Swaps in a nanobody against a Pseudopedobacter lipase helper protein

Target, the lipase helper protein or possibly one domain of it: MKRFFVTASLAMGLLMSAYAQDQKPAVKIPYYSQEFLDELKATPEQKAAINKLMDDFKAESKKVKANTALSEDEKKAEIAKLTKDRTAAYYKVLNEEQNQYIKTKRKQLATEATQTN

Starting nanobody: EVQLLESGGGLVQPGGSLRLSCAASGRPISELIMAWFRQAPGKERELVSEIDLGGNTYYADSVKGRFTISRDNSKNTLYLQMNSLKPEDTAVYYCNALYFGPTYLSFYWGQGTLVTVSS

Predicted complex (target, then binder):
């Protein structure tokens, strides 16, 4: 009599624990870093082009932030456009195998149990 | 800062249909490369479908012709229409977003929604 009730309660508790499990992996990768560019096997010419893209983005963003003729919403819109344009240019510097590596990286990092807030 | 919330999973018979939604917040989805992944019990998480910044789509061979990825920028929501469902489609489906920020590429995951295809 008493053993039957204890067993049922334990099984139910384990099921509830499993259902409550949370999974929110997210990763930030400094994609202009020497370490990431080495993972991509980027050539010296590709590294130089990517460094220039980052330098140009920083300079243009600084100009937008300093422009007193723009509202805060207009500044945000300009920065978003600069970011999108730089992202497209970054992919164009890389070859197809390197672009495929970035796409495959999403799957690999998802299985390594990395978390962000 | 991006948060993703999936919905629309459930139990469905073989041959049936479901539509998954992923509500995004924190950034417009027009700035994100968005995807659906799935993970079946005992298997690795796999890419199911992706939509890039230009609206170009990718589908895994196992779902081509049956699944359709789409987005609605006005609702900031990604969708996956799943038709002709098979028991092999049983998995937890995850929404994923890839953001190329000023200094980092970042990716974000939702908590997942369970799809069970069984009679």
């Amino acid at each position: 009599m008493k053993r039957f009730f204890v067993t049922a309660s334990l099984a139910m508790g384990l099921l509830m624990s499993a259902y409550a499990q949370d999974q929110k992996p997210a990763v930030k990768i400094p994609y202009y870093s020497q370490e990431f560019l080495d993972e991509l096997k980027a050539t010296p010419e590709q590294k130089a082009a990517i460094n220039k893209l980052m330098d140009d983005f920083k300079a243009e963003s600084k100009k937008v932030k300093a422009n007193t003729a723009l509202s805060e919403d207009e500044k945000k819109a300009e920065i978003a456009k600069l970011t999108k344009d730089r992202t497209a240019a970054y992919y164009k510097v890389l070859n197809e195998e390197q672009n495929q590596y970035i796409k495959t990286k999403r799957k690999q990092l998802a299985t390594e149990a990395t978390q962000t807030n | 800062e991006v948060q993703l919330l999936e919905s629309g999973g459930g139990l469905v018979q073989p041959g049936g249909s479901l539509r998954l939604s992923c509500a995004a917040s924190g950034r417009p989805i027009s700035e994100l490369i968005m995807a659906w992944f799935r993970q079946a019990p005992g298997k690795e998480r796999e890419l199911v479908s992706e939509i890039d910044l230009g609206g170009n789509t990718y589908y895994a061979d196992s779902v081509k012709g049956r699944f359709t990825i789409s987005r609605d920028n006005s609702k900031n929501t990604l969708y996956l229409q799943m038709n002709s469902l098979k028991p092999e489609d049983t998995a937890v489906y995850y929404c994923n977003a890839l953001y190329f920020g000023p200094t980092y590429l970042s990716f974000y995951w939702g908590q997942g929604t369970l799809v069970t295809v069984s009679s």

The site lay on a largely helical surface that included the target's Thr83, Arg86, Thr87, Tyr90, Tyr91, Lys103 and Arg106, together with a stretch of strand and loop from Ala26 to Tyr32. Numbering is sequential along each chain, with no antibody scheme applied, and every swap was made in the binder.

All structures and changes in binding reported here were predicted, and none was measured. The starting design, which served as the first running best, could not be placed on the target with confidence.

Trial 1. Next to the running best, the Phe100Leu/Pro102Leu variant was predicted to bind the target worse. The swaps removed an aromatic ring and a backbone constraint from CDR3, leaving leucines in their place. Neither design had a dependable placement, so contacts could not explain the decline. The starting sequence was kept.

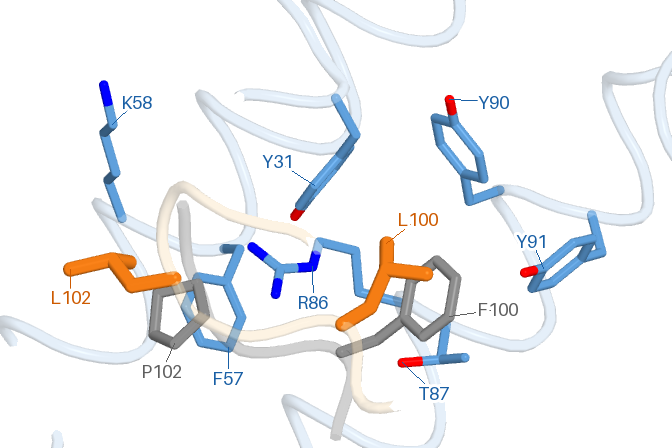
Phe100Leu/Pro102Leu near the target's Tyr31, Phe57, Arg86 and Tyr90, with old side chains gray, new ones orange and target residues blue. Only one of the repeated predictions is pictured each time, with dashes for its possible hydrogen bonds; some don't hold up in repeat predictions, and the text doesn't count them.

Trial 2. With Ile33Tyr/Phe100Ile swapped in, the nanobody ended up a weaker predicted binder. CDR1 gained a bulky phenol, while CDR3 traded a ring for a branched aliphatic side chain. The binding mode remained uncertain, leaving no structural basis for blaming either swap, and both were dropped.

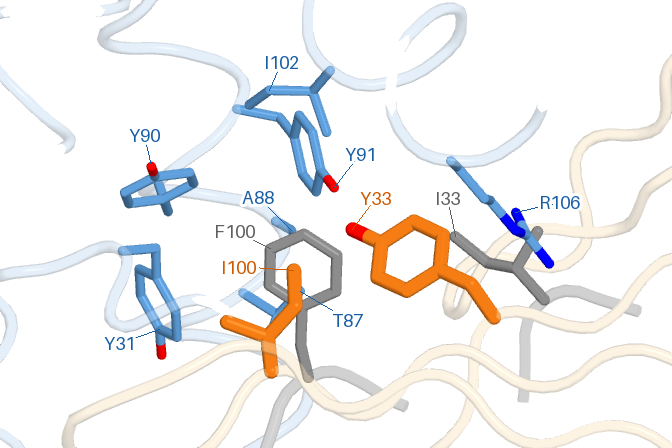
Phe100Ile and Ile33Tyr with the target's Tyr31, Thr87, Tyr90 and Tyr91.

Trial 3. Predicted affinity following Pro102Asp/Ser106Asn, with the running best as reference, increased sharply. The binder now settled into a defined position, with its CDR3 Asp102 forming a salt bridge to the target's Arg86. A carboxylate suits arginine's positive guanidinium group, and removing proline also frees the backbone. The binder's Asn106 made no lasting contact, so aspartate was the likelier contributor, although it was not tested alone. This variant became the running best.

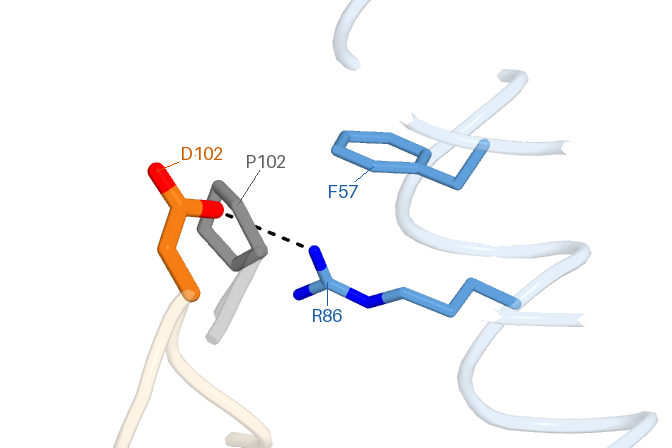
Pro102Asp beside the target's Phe57 and Arg86.

Trial 4. Applied to this binder, Tyr99Asn/Phe107Ile was predicted to be highly detrimental to binding. In CDR3, Tyr99 had rested against the target's Thr83, whereas the smaller, polar asparagine found no stable partner. The binder's Phe107 had covered the target's Lys105, Arg106 and Leu109, and isoleucine retained only Arg106. The binder also shifted position. Lost packing plausibly explained the decline, and the pair was discarded.

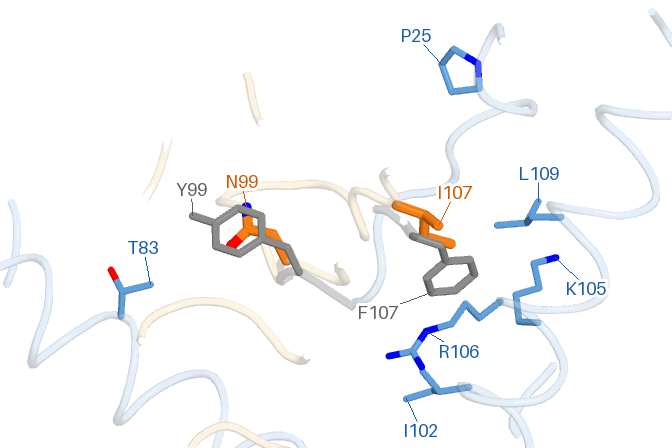
Phe107Ile and Tyr99Asn with the target's Thr83, Lys105, Arg106 and Leu109.

Trial 5. Modelled engagement of the target by the Phe100Leu/Leu105Phe variant persisted essentially unchanged. The binder's Leu100 preserved phenylalanine's packing against the target's Tyr31, Thr87, Tyr90 and Tyr91, and its backbone hydrogen bond to Arg86. Further along CDR3, Phe105 reached beyond the target's Tyr31 to Phe36, Tyr90 and Ile102. This nonpolar patch seemed to accept either arrangement, though a gain might have offset a loss. The running best stayed.

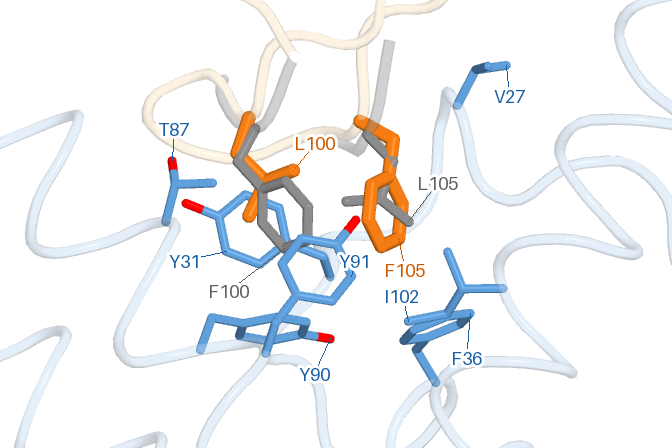
Phe100Leu/Leu105Phe among the target's Tyr31, Phe36, Tyr90, Tyr91 and Ile102.

Trial 6. The Ala35Gln/Leu53Tyr/Thr103Glu variant, set against the running best, was a much weaker predicted binder, with no reliable docking. The binder's Ala35 (CDR1) had grazed the target's Arg106, and its Leu53 (CDR2) had lain against Lys84 and Thr87. Its Thr103 (CDR3) had touched the target's Pro30 and bonded backbone to backbone with Tyr31. Every replacement was larger, so crowding was possible, but the effects could not be separated. None was kept.

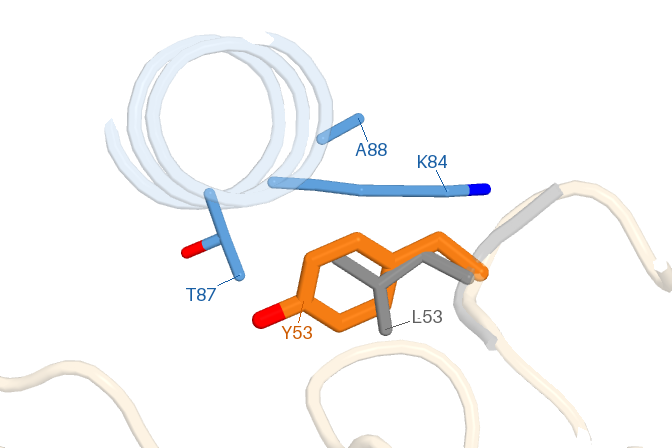
Leu53Tyr near the target's Lys84, Thr87 and Ala88, with the variant laid onto the earlier design's pose.

Trial 7. Compared with the running best, Asp102Met/Tyr104Phe bound far worse in the prediction, and its placement became uncertain. Methionine could not replace the salt bridge from the binder's Asp102 to the target's Arg86. In CDR3, phenylalanine kept the ring with which Tyr104 had covered the target's Lys28, Ile29 and Pro30, losing only a hydroxyl. The missing charge was therefore the stronger suspect. Both swaps were dropped.

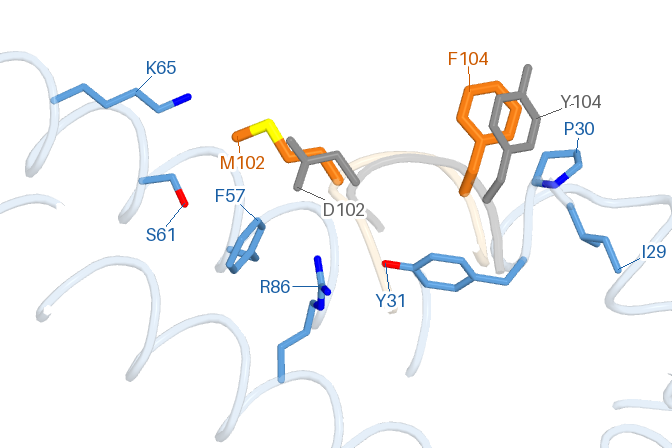
Tyr104Phe and Asp102Met with the target's Ile29, Pro30, Phe57 and Arg86.

Trial 8. Swapping in Phe100Leu/Phe107Leu gave a much weaker predicted binder with no settled position. The binder lost the ring that had sat among the target's Tyr31, Tyr90 and Tyr91, and the one spanning Lys105, Arg106 and Leu109. Leu100 had been tolerated alongside Phe105 in trial 5, so the cost may have come from position 107 or from shrinking both side chains without compensation. The running best was unchanged.

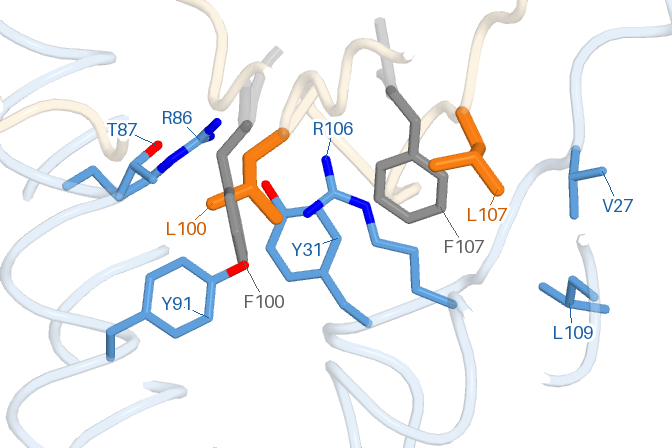
Phe100Leu/Phe107Leu near the target's Tyr31, Tyr91, Arg106 and Leu109.

Trial 9. Computed affinity following Ile33Trp/Tyr104Val fell far below that of the running best, and no trustworthy complex emerged. The binder's Ile33 had packed against the target's Tyr91 and made a backbone hydrogen bond to Arg106. Tryptophan may have been too large there, while valine was probably too short to cover the target's Lys28 to Pro30 as the binder's Tyr104 had. Neither was retained.

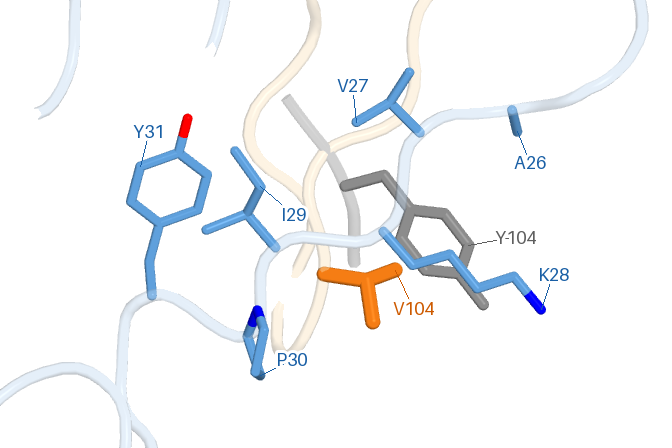
Tyr104Val against the target's Ala26 to Tyr31 stretch.

Trial 10. In this binder, Leu98Ile/Tyr104Glu was predicted to be severely detrimental, leaving the binding mode unresolved. Leu98, in CDR3, had leaned on the target's Arg106, and isoleucine's branch nearer the backbone may have disturbed that fit. Glutamate might have paired with the target's Lys28, but offered little nonpolar surface for Ile29 and Pro30. The pair was set aside.

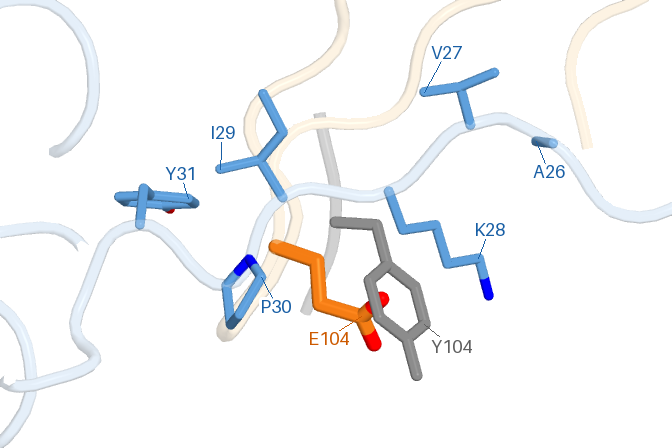
Tyr104Glu beside the target's Lys28, Ile29 and Pro30.

Trial 11. Predicted engagement by the Leu53Lys/Phe107Ile variant waned greatly, and the binder could no longer be placed reliably. Lysine introduced a positive charge where the binder's Leu53 had packed against the target's Lys84 and Thr87, which could have been repulsive. Isoleucine again removed the ring that had lain on the target's Lys105, Arg106 and Leu109. Their separate costs were unknown, and neither was carried forward.

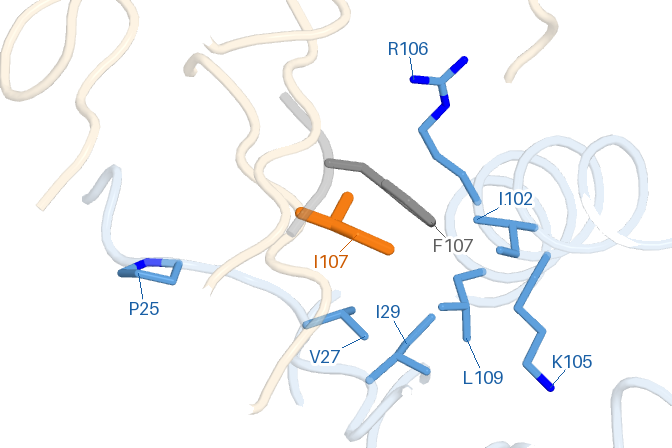
Phe107Ile with the target's Val27, Ile29, Arg106 and Leu109.

Trial 12. The Gly101Asp/Leu105Met/Phe107Ile variant, set against the running best, was a stronger predicted binder. The nanobody shifted, and CDR3 paired with the target's strand, its Met105 bonding backbone to backbone with Ile29 and its Ile107 with Val27. The methionine side chain packed against the target's Ile29, Tyr31 and Ile102, and the isoleucine against Val27, Ile29 and Arg106. The binder's Asp101 kept glycine's backbone hydrogen bonds to the target's Tyr31 and Arg86. Elsewhere, the binder's Asp102 gained a backbone hydrogen bond to the target's Tyr32, and its Tyr108 reached Ala26. These gains apparently outweighed losing the binder's Thr103 contacts and its Glu50 salt bridge to the target's Lys103. Ile107 had appeared in the much weaker variants of trials 4 and 11, so its value seemed to depend on the accompanying swaps. All three were carried forward.

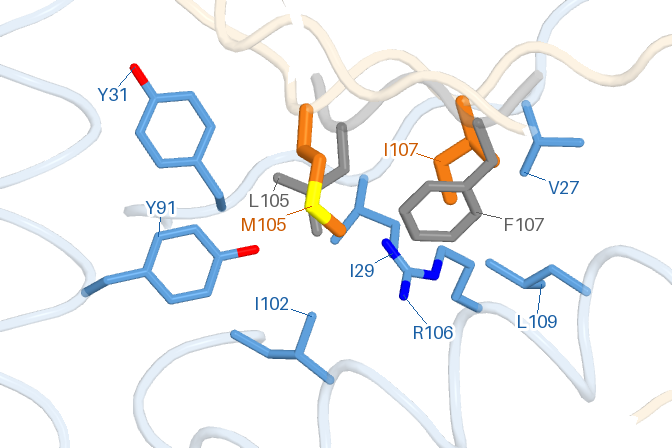
Phe107Ile and Leu105Met with the target's Val27, Ile29, Tyr31, Ile102 and Arg106.

Trial 13. Next to the running best, the Glu31Asp/Tyr104Arg variant was predicted to bind worse. In CDR1, Glu31 had only brushed the target's Ala80, whereas aspartate formed a salt bridge with Lys84. The binder's Arg104 still covered the target's Lys28 to Pro30, though it brought like charges together. The binder's Glu50 regained the target's Lys103, and its Trp109 met Arg106. However, the binder's Glu44, Asp102 and Ile107 lost contacts with the target's Lys107, Tyr32 and Arg106, respectively. The new salt bridges apparently did not compensate, and the variant was dropped.

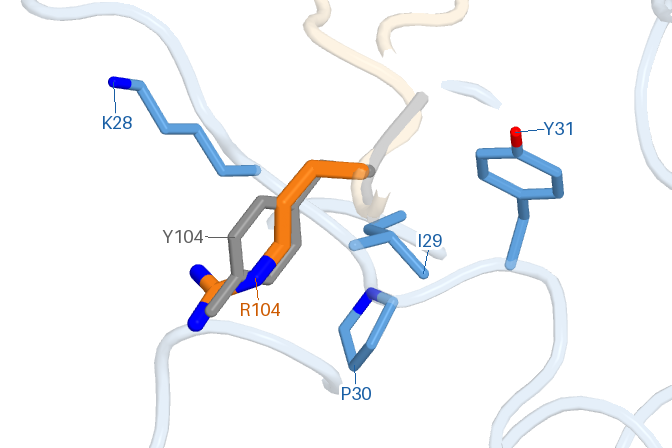
Tyr104Arg along the target's Lys28, Ile29, Pro30 and Tyr31.

Trial 14. With Ile29Val/Thr103Lys swapped in, the nanobody became a stronger predicted binder. Its position 29, in CDR1, made no consistent target contact before or after. Its Lys103, like the threonine, merely skimmed the target's Ile29 to Tyr32. The only gain was a hydrogen bond from the binder's Asn106 to the target's Lys28. Direct contacts did not explain the improvement, which may have reflected a small adjustment of the loops. This became the running best.

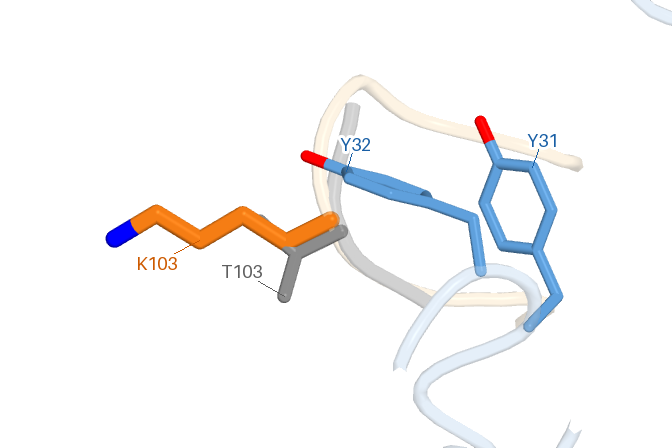
Thr103Lys near the target's Tyr31 and Tyr32.

Trial 15. Predicted affinity following Ala35Met/Asp102Glu, with the running best as reference, decreased steeply. The binder's Glu102 kept the negative charge but lost both the salt bridge to the target's Arg86 and the backbone hydrogen bond to Tyr32, suggesting that length mattered too. The binder's Met35 gained packing on the target's Lys103 and Arg106, but framework Leu47 and Phe37 lost their respective contacts with those residues, as though displaced. The binder's Glu50 also switched from the target's Arg106 to Lys103. Neither swap was kept.

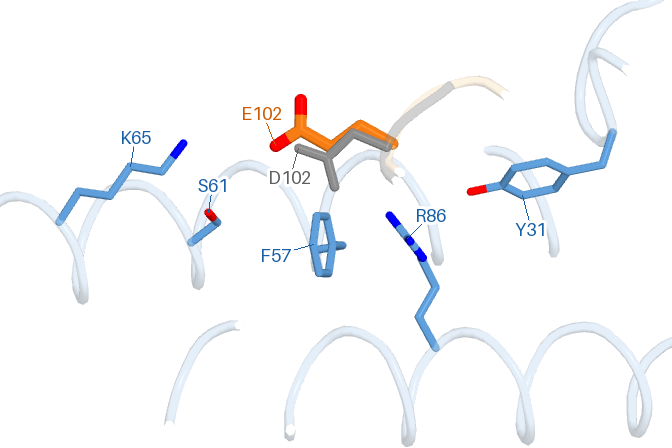
Asp102Glu with the target's Tyr31, Phe57 and Arg86.

Trial 16. Applied to the running best, Asp102Leu/Tyr104Arg was predicted to be very damaging to binding, and no dependable placement remained. Leucine offered no charge to the target's Arg86, while arginine replaced the ring lying on its Lys28 to Pro30. The binder had stayed docked with Arg104 in trial 13, which pointed toward the loss of Asp102 as the larger problem. The pair was discarded.

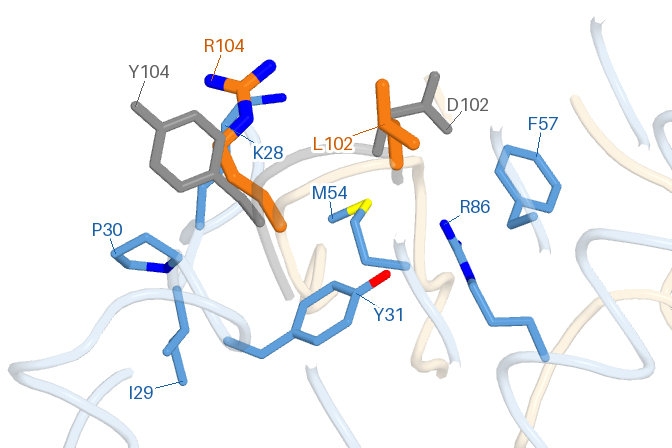
Asp102Leu/Tyr104Arg near the target's Lys28, Pro30, Phe57 and Arg86.

Trial 17. Modelled engagement by the Tyr58Phe/Asn96Leu variant waned considerably. In CDR2, Tyr58 lost its faint contact with the target's Lys103. At the base of CDR3, Asn96 had hydrogen-bonded to the target's Arg106, which a leucine side chain cannot do, and Leu96 only grazed Ala110. The binder's Glu31 picked up the target's Ala80, but framework Phe37, Arg45 and Leu47 lost their packing. Removing the polar partner for the target's Arg106 may have loosened this whole face. The running best stood.

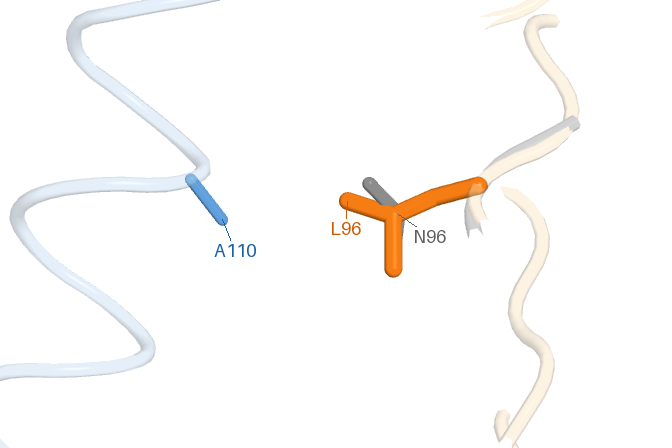
Asn96Leu near the target's Ala110, with the old binder laid onto the new pose.

Trial 18. The Leu98Ile/Ile107His variant, set against the running best, was a far weaker predicted binder. Its Ile98 still touched the target's Arg106. Its His107 kept the backbone pairing with the target's Val27 and the packing on Ile29 and Arg106, but no longer packed against Val27. The binder's Asn106 also lost its hydrogen bond to the target's Lys28. A polar ring may have suited this nonpolar spot poorly, although such modest contact changes did not fully explain so large a drop. Both swaps were rejected.

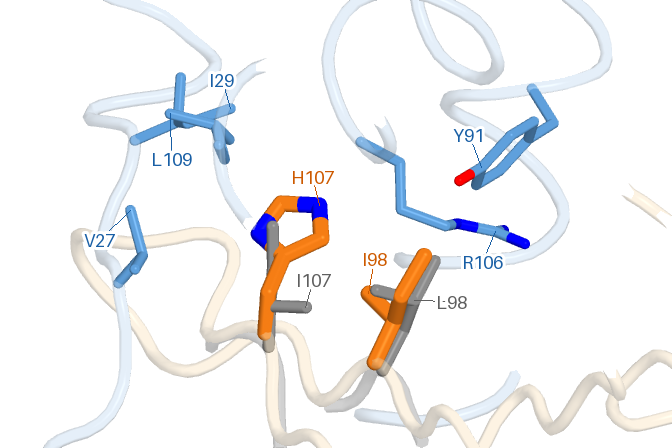
Ile107His and Leu98Ile with the target's Val27, Ile29 and Arg106.

Trial 19. Relative to the running best, Leu98Lys/Asp101Ile was predicted to bind far worse, with no well-defined complex. Lysine put a positive charge where the binder's Leu98 had packed on the target's Arg106. Isoleucine may have distorted the loop at position 101, where both glycine and aspartate had allowed backbone hydrogen bonds to the target's Tyr31 and Arg86. Either could have been responsible, and neither was kept.

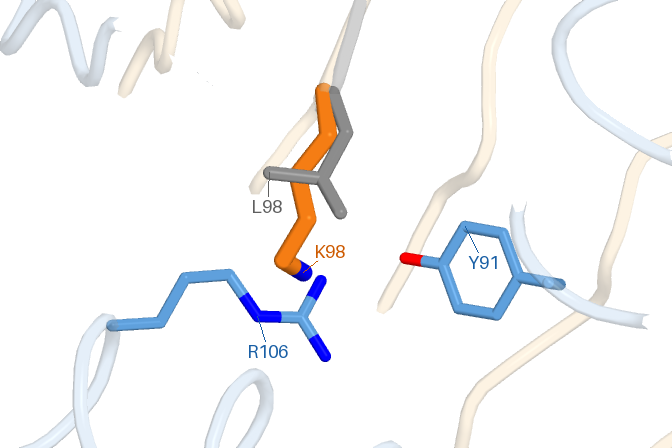
Leu98Lys near the target's Tyr91 and Arg106, with the variant laid onto the earlier design's pose.

The best design overall came from trial 14 and carried Ile29Val/Gly101Asp/Pro102Asp/Thr103Lys/Leu105Met/Ser106Asn/Phe107Ile. It was predicted to bind far better than the start, with a confidently modelled interface.

Final nanobody: EVQLLESGGGLVQPGGSLRLSCAASGRPVSELIMAWFRQAPGKERELVSEIDLGGNTYYADSVKGRFTISRDNSKNTLYLQMNSLKPEDTAVYYCNALYFDDKYMNIYWGQGTLVTVSS

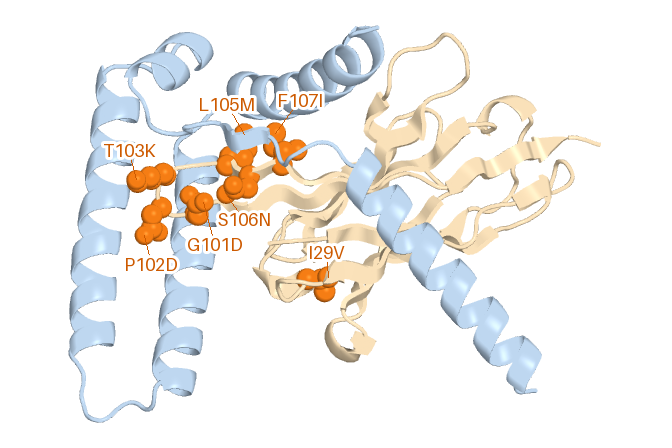
The whole final complex, with the target pale blue, the binder pale orange and the side chains that differ from the start as orange spheres.

The predictions favored an interface carried mainly by CDR3. Aspartate at binder position 102 suited the target's Arg86, with Asp101 supporting backbone hydrogen bonds beside it. The binder's Phe100 filled the target's Tyr31, Tyr90 and Tyr91 patch, where leucine was tolerated only alongside Phe105, and its Tyr99 covered Thr83. Along the target's Val27 to Pro30, the favored arrangement was Tyr104, the nonpolar Met105 and Ile107 paired through their backbones, and a polar Asn106 for the target's Lys28.

The target's Arg106 was best accommodated by the binder's Glu50 and Asn96 as polar partners, with Leu98 and Phe37 packing against it. The binder's Ile33 and Leu53 added nonpolar contacts, and its Ala35 was best left small.

The predictions disfavored variants that lengthened or neutralized the binder's Asp102, enlarged its positions 33 or 35, replaced Tyr104 or Leu98, removed the amide at 96, or put lysine at 53 or 98, close to the target's own positive charges. Because every trial combined swaps, each of these single-position preferences remained an inference.